Interviewer: The target is a DUF5615 domain-containing protein from the PVC group, possibly just one domain of it: MKKVLIDECLPRRLIRDLHHYHVSTVPQRGWAGKKDSELLELASAEFDVFVTLDSNLAFQQNVSLLSLGIVVMHVKSSRYESLQPLIPSLVSTIENSVPGTVSDIG

The starting nanobody, numbered sequentially along its chain, is: QVQLVESGGGSVQPGESLRLSCQASGRDFSLFQMAWYRQAPGKQRELVARILRSGRASYGDSAWGRFTISRDNTRNTVYLQMTSLNVEDTAVYYCNGERWDEDDLDYDEDYWGRGTQVTVSS

Folding the sequences together gives this model.
């Protein structure tokens, strides 16, 4: 069962749509506000997939060296209603995630 | 209920700088994730910058390296410092605030300002 970390920019409500996985949020782990490299190092040690809206984070870090798969969602707002149409793609992308890769949905 | 009011827009020449402000009315500003978006005539609205409750910031492609978003929770204000402006930055800039309830997952809020015009004349 994959372990999924949800970035702080995404609403906690998203957890309900990912009930098939072990899901935590960045704030739940006490990692809010950490520098990008530190956050990814911590996430890589404990999680399989990291879900975010922040394409800068994925672009600026050398993700190929991580045991973590990164999923970037592209939406016009982070409000849950804007995320709902992408949830089937998110679930499929999490399931097929490959360590050290970045997947874009939306 | 929250109201967002942008200010600081205006006309400038290429290469100049502007600082936009967004004043939030209402309570719990520190619980909001804030952002600046922009919309040029005939184009779709695009993300310029986002600043999270923690103070972590991210930027759209057009703003990266030139713009800085910041917030002051004591003044209920978010800022966008824009430097090295060019004609393509001409747009209406909108302030956005979003929050969700940590205890009631069915509750969220989304607010927009009316915008402030930025014009970079060639």
């Amino acid at each position: 069962m994959k372990k999924v970390l949800i970035d702080e920019c995404l609403p906690r409500r998203l957890i309900r749509d990912l009930h098939h996985y072990h899901v935590s949020t960045v704030p739940q782990r006490g990692w809010a506000g950490k520098k990008d490299s530190e956050l990814l190092e911590l996430a890589s040690a404990e999680f399989d997939v990291f879900v975010t809206l922040d394409s800068n984070l994925a672009f600026q870090q050398n993700v190929s060296l991580l045991s973590l798969g990164i999923v970037v969602m592209h939406v016009k707002s982070s409000r849950y209603e804007s995320l709902q149409p992408l949830i089937p793609s998110l679930v499929s992308t999490i399931e097929n995630s490959v360590p050290g890769t970045v997947s874009d949905i939306g | 209920q929250v109201q967002l009011v942008e200010s600081g827009g205006g006309s400038v020449q290429p290469g100049e700088s502007l600082r936009l402000s967004c004043q939030a009315s209402g309570r719990d500003f520190s619980l909001f994730q804030m952002a600046w978006y922009r919309q040029a005539p005939g184009k779709q609205r695009e993300l310029v910058a986002r600043i999270l409750r923690s103070g972590r910031a991210s930027y759209g492609d057009s703003a990266w390296g030139r713009f800085t978003i910041s917030r002051d929770n004591t003044r209920n204000t978010v800022y966008l410092q824009m430097t090295s402006l060019n004609v393509e930055d001409t747009a209406v800039y909108y302030c956005n605030g979003e929050r969700w309830d940590e205890d009631d997952l069915d509750y969220d809020e989304d607010y927009w300002g009316r915008g402030t015009q930025v014009t970079v004349s060639s």

Designer: Every structure and binding effect here is a prediction, with nothing measured in the lab.

Interviewer: The first mutant puts Glu102→Val, Asp106→Thr and Asp108→Ile into the nanobody's CDR3. What happens?

Designer: It is predicted to bind far more weakly than the start. Asp106 forms salt bridges with the target's Arg13 and Arg16, and Asp108 with its Arg79. Neutral threonine and isoleucine cannot replace these charge pairs, which probably explains the loss. Position 102 only grazes the target either way.

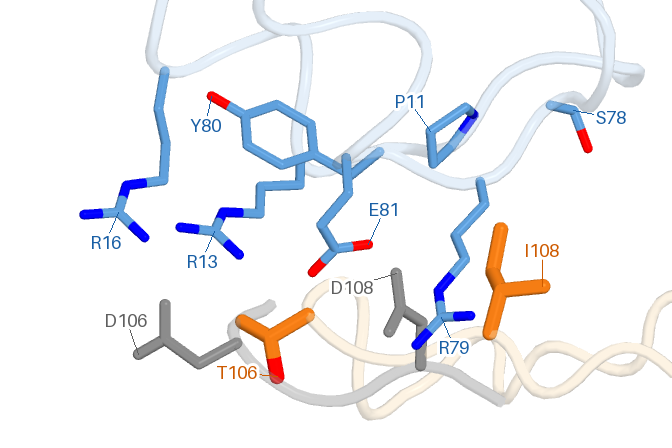
Asp106→Thr and Asp108→Ile near the target's Arg13, Arg16 and Arg79, with old side chains gray, new ones orange and target residues blue. Throughout, dashed lines are the polar contacts of just the one model drawn; the text counts only contacts that most of the models share.

Interviewer: What about Ser54→Arg and Tyr59→Arg in CDR2, with Asp106→Gly?

Designer: That is a predicted loss. Position 54 gives up its hydrogen bond to the target's Glu8, and glycine removes the salt bridges at 106. Position 59 still bonds to the target's Asn56, since it does so through its backbone.

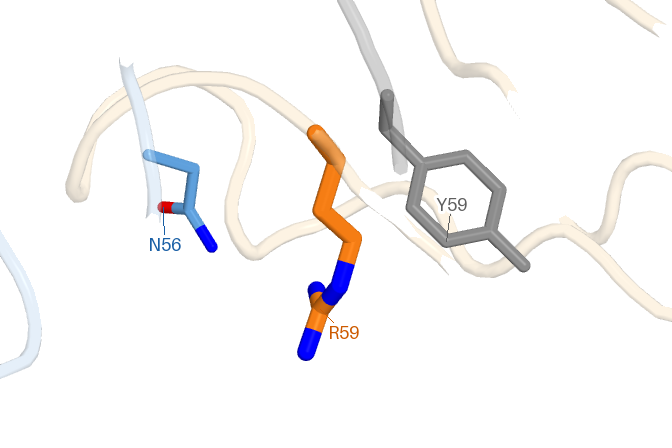
Tyr59→Arg beside the target's Asn56.

Interviewer: And Arg50→Leu and Ser58→Asn in CDR2, with Leu105→Pro in CDR3?

Designer: Together they are computed to be strongly unfavorable. Leu50 and Asn58 pick up contact with the target's Cys9, but proline scarcely reaches the helix where Leu105 lies against the target's Arg12, Arg13 and Arg16. The binder's Arg56 also loses its salt bridge to the target's Asp54.

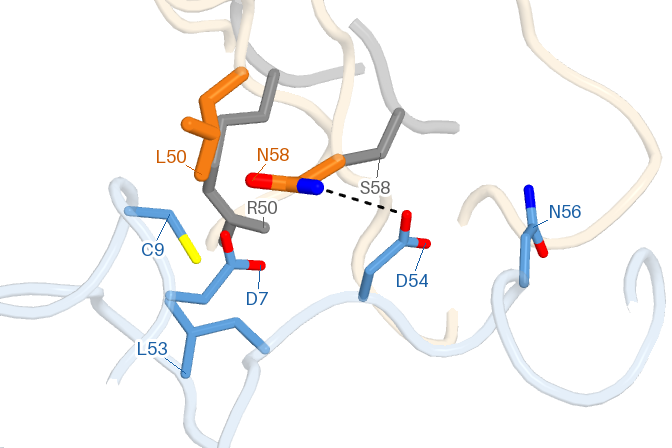
Ser58→Asn and Arg50→Leu near the target's Cys9, Leu53 and Asp54.

Interviewer: How does Arg56→Tyr in CDR2 fare with Glu98→Asp in CDR3?

Designer: The predicted loss is large, and no reliable binding arrangement emerges. In the starting design, Arg56 pairs with the target's acidic Asp7, Glu8 and Asp54, while Glu98 hydrogen-bonds to its Ser78. Tyrosine lacks the positive charge, and the shorter aspartate may not reach.

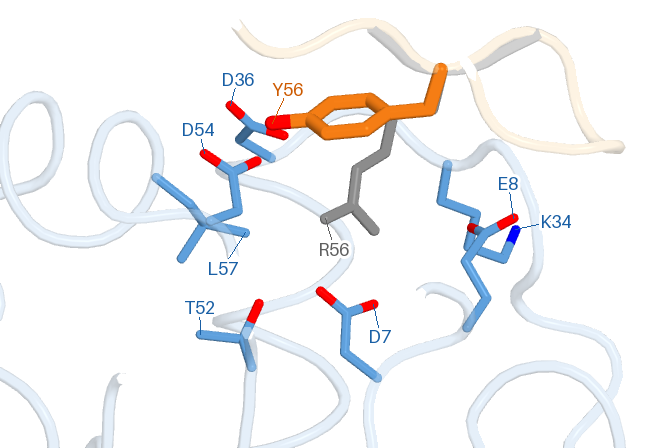
Arg56→Tyr laid onto the earlier pose, near the target's Asp7, Glu8 and Asp54.

Interviewer: Suppose CDR2 takes Leu52→Ile, Ser54→Ala and Arg56→Leu.

Designer: Predicted binding is much weaker, with no dependable placement. All three original residues contact the target's Glu8. Removing serine's hydroxyl and arginine's charge plausibly leaves that acidic patch without polar partners.

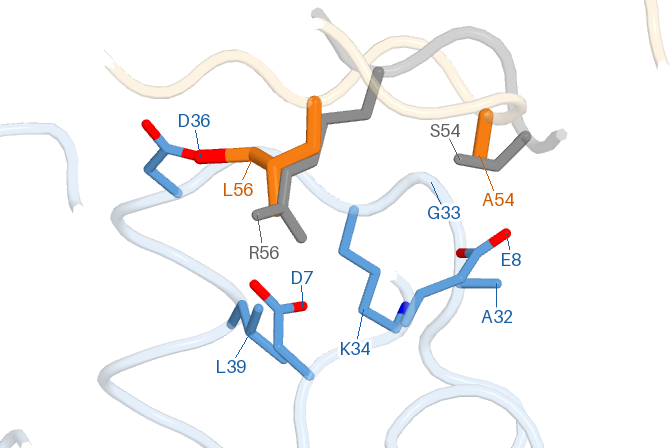
Arg56→Leu and Ser54→Ala near the target's Asp7, Glu8 and Ala32.

Interviewer: What comes of Leu52→Ile, Ser58→Asn and Asp106→Tyr?

Designer: A large predicted loss. Ile52 still sits against the target's Glu8 and Cys9, and Asn58 against its Asp54, but Tyr106 makes no lasting contact. The missing salt bridges to the target's Arg13 and Arg16 are the likeliest cause, although the binder's Asp103 gains one with the target's Arg12.

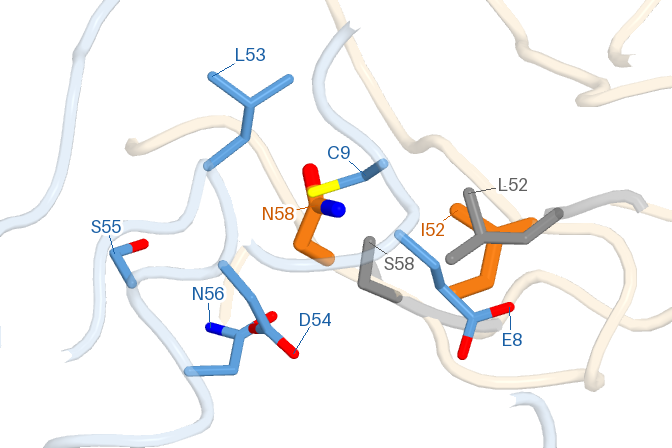
Leu52→Ile and Ser58→Asn beside the target's Glu8, Cys9 and Asp54.

Interviewer: How about Trp100→Phe, Tyr107→Lys and Asp108→Glu, all in CDR3?

Designer: This mutant is predicted to bind more tightly and becomes the current lead, with all three carried forward. Glu108 keeps the salt bridge to the target's Arg79 and, one carbon longer, also packs against its Tyr80 and bonds to that residue's backbone. Phe100 still covers the target's Leu10 and Pro11 but leaves Cys9. Position 107 has no persistent contact either way. The extra reach may help, though no substitution is isolated.

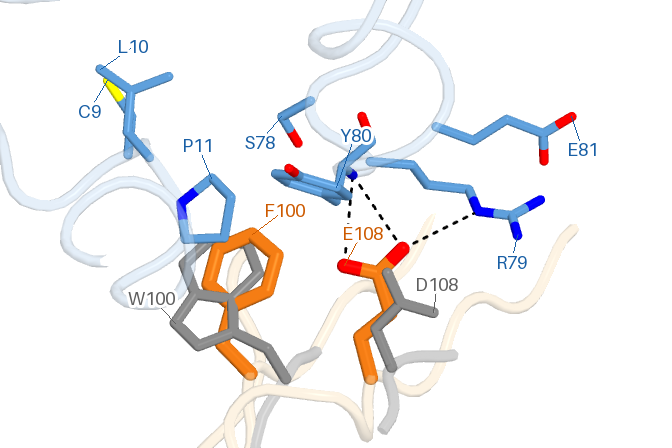
Trp100→Phe and Asp108→Glu with the target's Leu10, Pro11, Arg79 and Tyr80.

Interviewer: On that lead, what do Ser54→Arg and Arg56→Pro do?

Designer: They are computed to be highly unfavorable, and the placement becomes uncertain. Ser54's hydrogen bonds to the target's Glu8 and Arg56's salt bridges to its Asp7 and Asp54 are both at stake. An arginine two positions away apparently cannot stand in, and proline may also distort the loop.

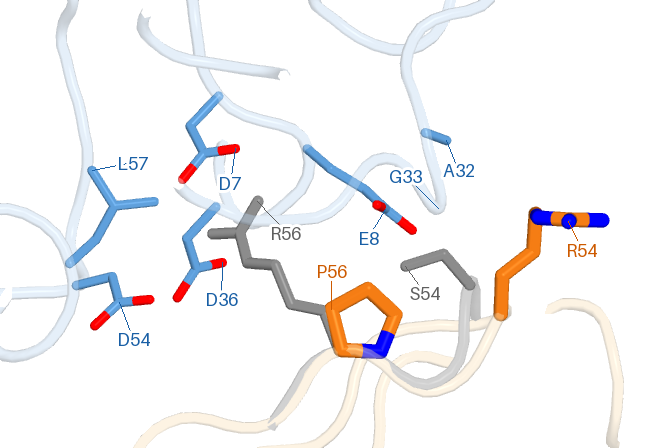
Ser54→Arg and Arg56→Pro laid onto the earlier pose, near the target's Asp7, Glu8 and Asp54.

Interviewer: And Arg53→Glu, Arg56→Tyr and Leu105→Phe?

Designer: This one is predicted to bind far more weakly, without a credible docked structure. The backbone of Arg53 bonds to the target's Glu8, so glutamate there would put negative charge near the acidic patch just as Arg56's positive charge disappears. The effect of Phe105, replacing a leucine against the target's Arg12 and Arg13, cannot be separated out.

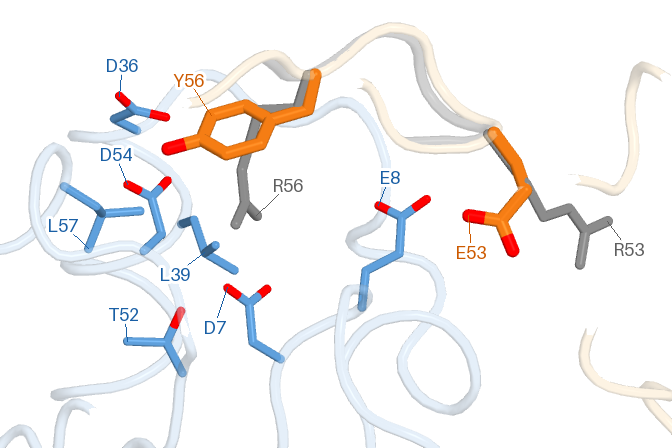
Arg56→Tyr and Arg53→Glu laid onto the earlier pose, near the target's Asp7, Glu8 and Asp54.

Interviewer: Where do Tyr59→Leu, Phe100→Tyr and Asp106→Arg take us?

Designer: To a large predicted loss, with no trustworthy pose. Arg106 would face the target's Arg13 and Arg16, probably turning attraction into repulsion. Tyr100 would add a polar hydroxyl near its nonpolar Leu10 and Pro11, while leucine could in principle keep the backbone bond at 59.

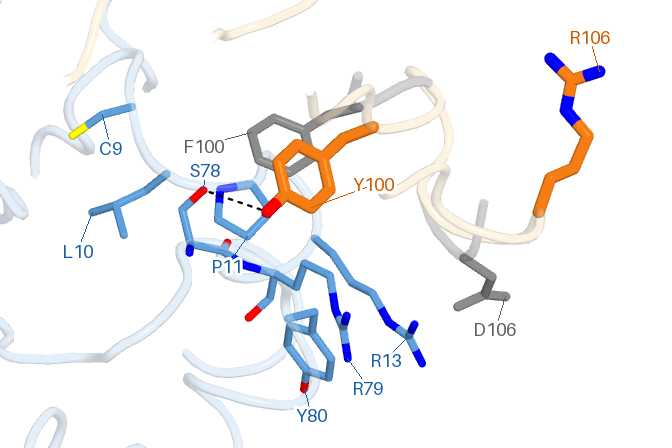
Phe100→Tyr and Asp106→Arg near the target's Leu10, Pro11 and Arg13.

Interviewer: What about Glu98→His and Asp110→Glu in CDR3?

Designer: The pair gives a predicted gain, and both join the current lead. His98 preserves the hydrogen bond to the target's Ser78 and packs against its Arg79, replacing a bond to that residue's backbone. Asp110 merely rests against Arg79, whereas the longer Glu110 adds a salt bridge. Either change could be responsible.

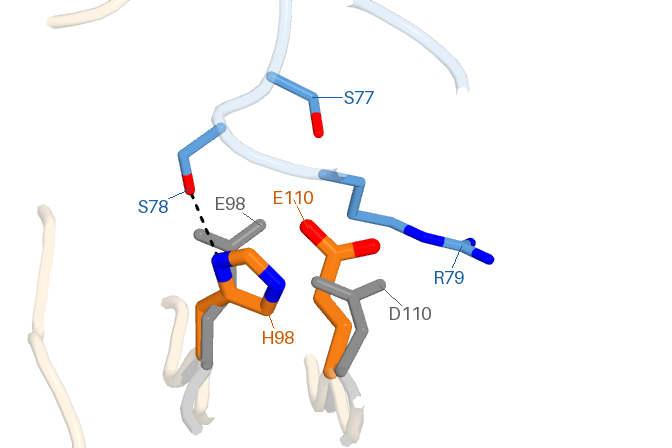
Glu98→His and Asp110→Glu beside the target's Ser77, Ser78 and Arg79.

Interviewer: Now take Gln33→Tyr in CDR1, with Tyr59→Lys and Phe100→Met.

Designer: Binding is predicted to be much weaker than the current lead's. Gln33 hydrogen-bonds to the target's Ser78 and Cys9 backbone, while tyrosine only leans on its Glu8. Met100 keeps phenylalanine's partners, and Lys59 bonds to the target's Ser55 backbone. Salt bridges from Arg56 to the target's Asp54 and from Glu110 to its Arg79 vanish, so the bulky ring may disturb the wider fit.

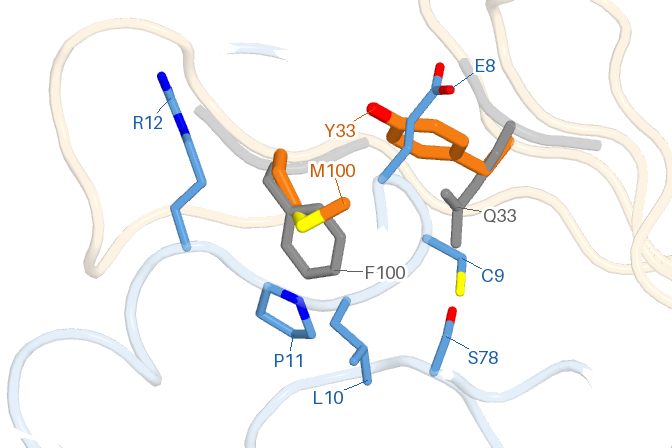
Phe100→Met and Gln33→Tyr near the target's Glu8, Cys9, Leu10 and Pro11.

Interviewer: And Asp28→Gly and Gln33→Asn in CDR1, with Tyr59→Phe?

Designer: These are computed to be favorable, and all three enter the current lead. The contacts do not readily explain it: Asn33 also loses glutamine's hydrogen bonds, position 28 has no regular partner, and Phe59 keeps the backbone bond. Elsewhere, the binder's Arg45 gains a bond to the target's Lys76 backbone and Arg56 regains the target's Glu8, but other contacts go, including Glu108's salt bridge.

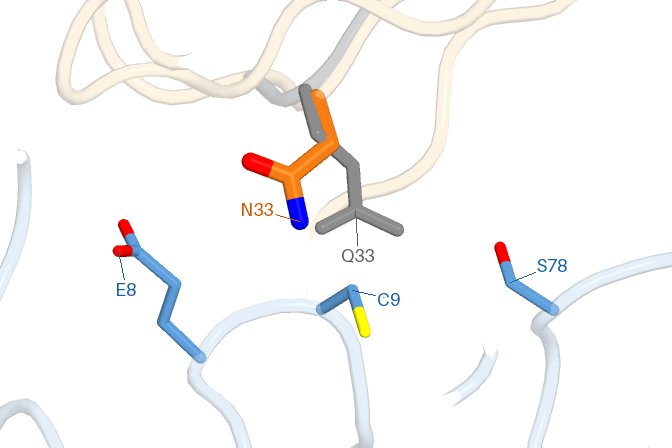
Gln33→Asn near the target's Glu8, Cys9 and Ser78.

Interviewer: What happens with Leu52→Phe, Ser54→Asn and Arg56→Leu?

Designer: A large loss is predicted, and the complex cannot be placed reliably. Leucine cannot supply Arg56's salt bridges, and the larger residues at 52 and 54 may crowd the target's Glu8.

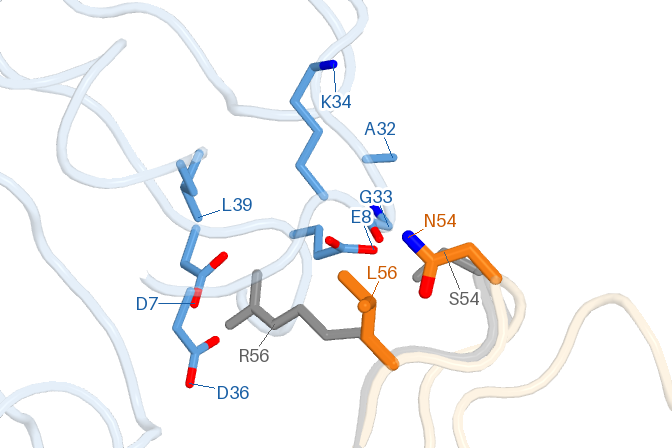
Arg56→Leu and Ser54→Asn laid onto the earlier pose, near the target's Asp7, Glu8 and Ala32.

Interviewer: And Leu52→Phe paired with Glu108→Asp?

Designer: That mutant is predicted to bind far more weakly. Phe52 still meets the target's Glu8 and Cys9. Asp108 keeps the bond to the target's Tyr80 backbone but stops packing against that residue, and the binder's Arg45 loses its bond to the target's Lys76. These modest changes do not fully account for so large a drop.

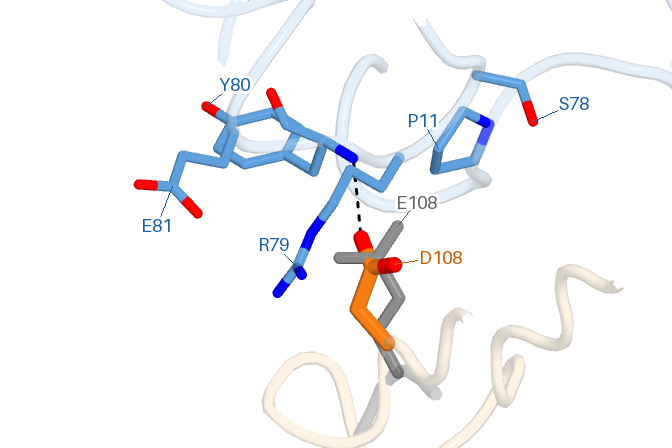
Glu108→Asp beside the target's Arg79 and Tyr80.

Interviewer: What do Arg50→Tyr and Glu102→Arg bring?

Designer: A predicted loss. Tyr50 keeps contact with the target's Leu53 and adds its Cys9. In the current lead, however, Glu102 makes a salt bridge and a backbone hydrogen bond with the target's Arg12. Arginine loses both, plausibly because like charges repel.

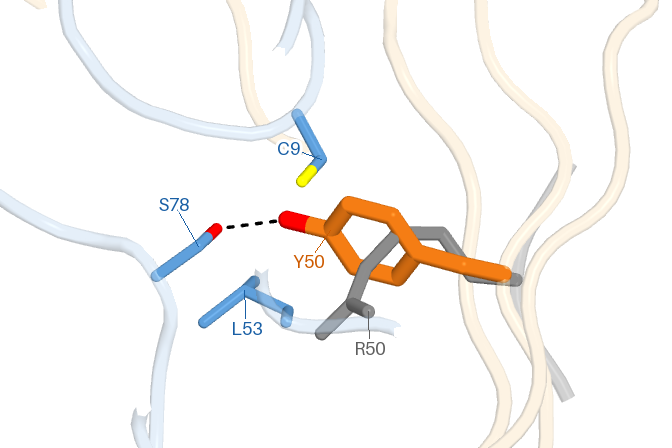
Arg50→Tyr near the target's Cys9 and Leu53.

Interviewer: How does Arg56→Gly do with Glu102→Gln?

Designer: It is computed to be unfavorable, and the binder shifts position. Glycine abandons the salt bridges to the target's Asp7, Glu8 and Asp54, and neutral glutamine only brushes its Arg12. The binder's Asn33 gains hydrogen bonds to the target's Cys9 and Ser78, apparently too little to compensate.

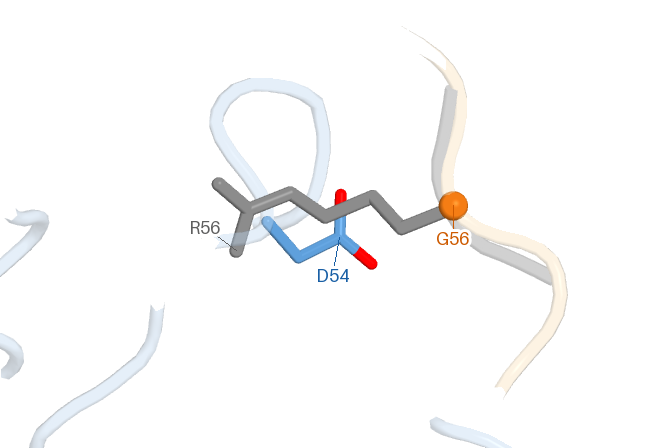
Arg56→Gly near the target's Asp54, with the old binder laid onto the new pose.

Interviewer: What about Phe59→Tyr, Glu108→Asp and Glu110→Asp?

Designer: Restoring these starting residues is predicted to weaken binding. Tyr59 keeps the backbone bond. Asp108 forms a salt bridge with the target's Arg79 but loses its Tyr80, and Asp110 drops the hydrogen bond that Glu110 now makes to the target's Ser77. That suggests reach matters here as well as charge.

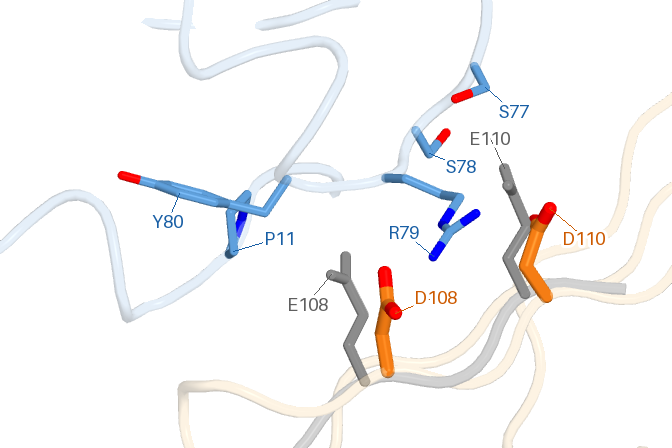
Glu108→Asp and Glu110→Asp near the target's Ser77, Arg79 and Tyr80.

Interviewer: And Leu52→Asp, Arg56→Leu and Glu108→Tyr?

Designer: Predicted binding is far weaker, with no convincing pose. Asp52 would set a negative charge against the target's Glu8 while Leu56 removes the positive one nearby. Tyrosine may also fit poorly where Glu108 meets the target's Arg79 and Tyr80.

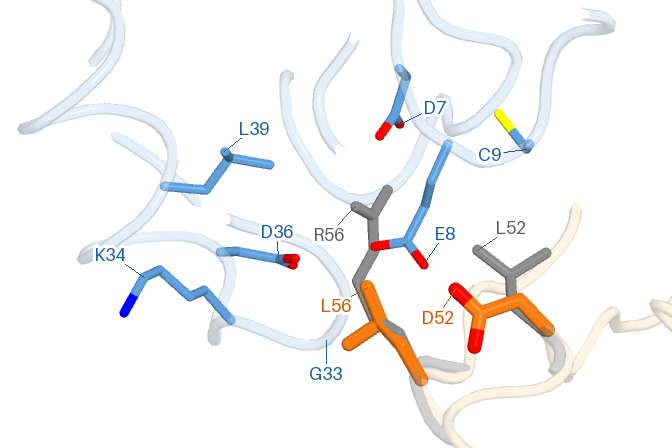
Arg56→Leu and Leu52→Asp laid onto the earlier pose, near the target's Asp7, Glu8 and Cys9.

Interviewer: Which design is best overall?

Designer: The current lead, which is predicted to bind far more tightly than the start, with a confidently modelled interface. It carries Asp28→Gly, Gln33→Asn, Tyr59→Phe, Glu98→His, Trp100→Phe, Tyr107→Lys, Asp108→Glu and Asp110→Glu: QVQLVESGGGSVQPGESLRLSCQASGRGFSLFNMAWYRQAPGKQRELVARILRSGRASFGDSAWGRFTISRDNTRNTVYLQMTSLNVEDTAVYYCNGHRFDEDDLDKEEEYWGRGTQVTVSS

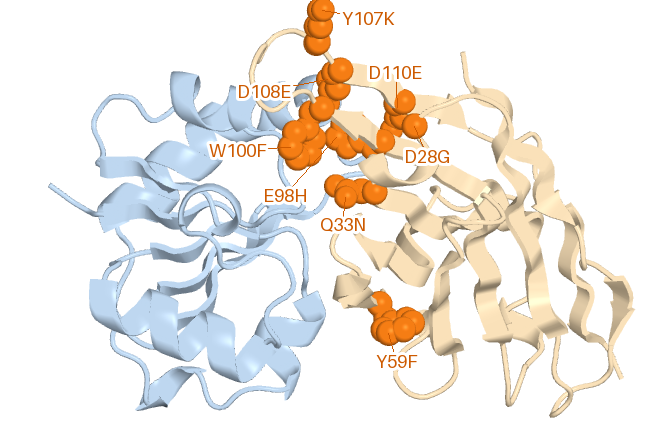
The final complex, with the target pale blue, the binder pale orange and side chains that differ from the start as orange spheres.

Interviewer: So what does this target want from a binder?

Designer: The predictions favor matching its charged patches, though substitutions always come in groups, so single-position preferences are inferences. In CDR2, they favor Arg56 against the target's Asp7, Glu8 and Asp54, supported by a small hydrogen-bonding Ser54 and a nonpolar Leu52. In CDR3, they favor acidic Glu102 and Asp106 facing the target's Arg12, Arg13 and Arg16, with Leu105 packed alongside.

Between those patches, Phe100 covers the target's Leu10 and Pro11, and His98 bonds to its Ser78. Glutamates at 108 and 110 are preferred to aspartates for reaching the target's Ser77, Arg79 and Tyr80. The binder's framework residues Tyr37, Gln44 and Arg45 add contacts with the target's Lys76.

Avoid replacing Arg56 or Asp106, since every mutant that does so is a predicted loss. The predictions also argue against acids facing the target's Glu8, arginines facing its basic helix, and bulky side chains at binder positions 33, 52 and 54.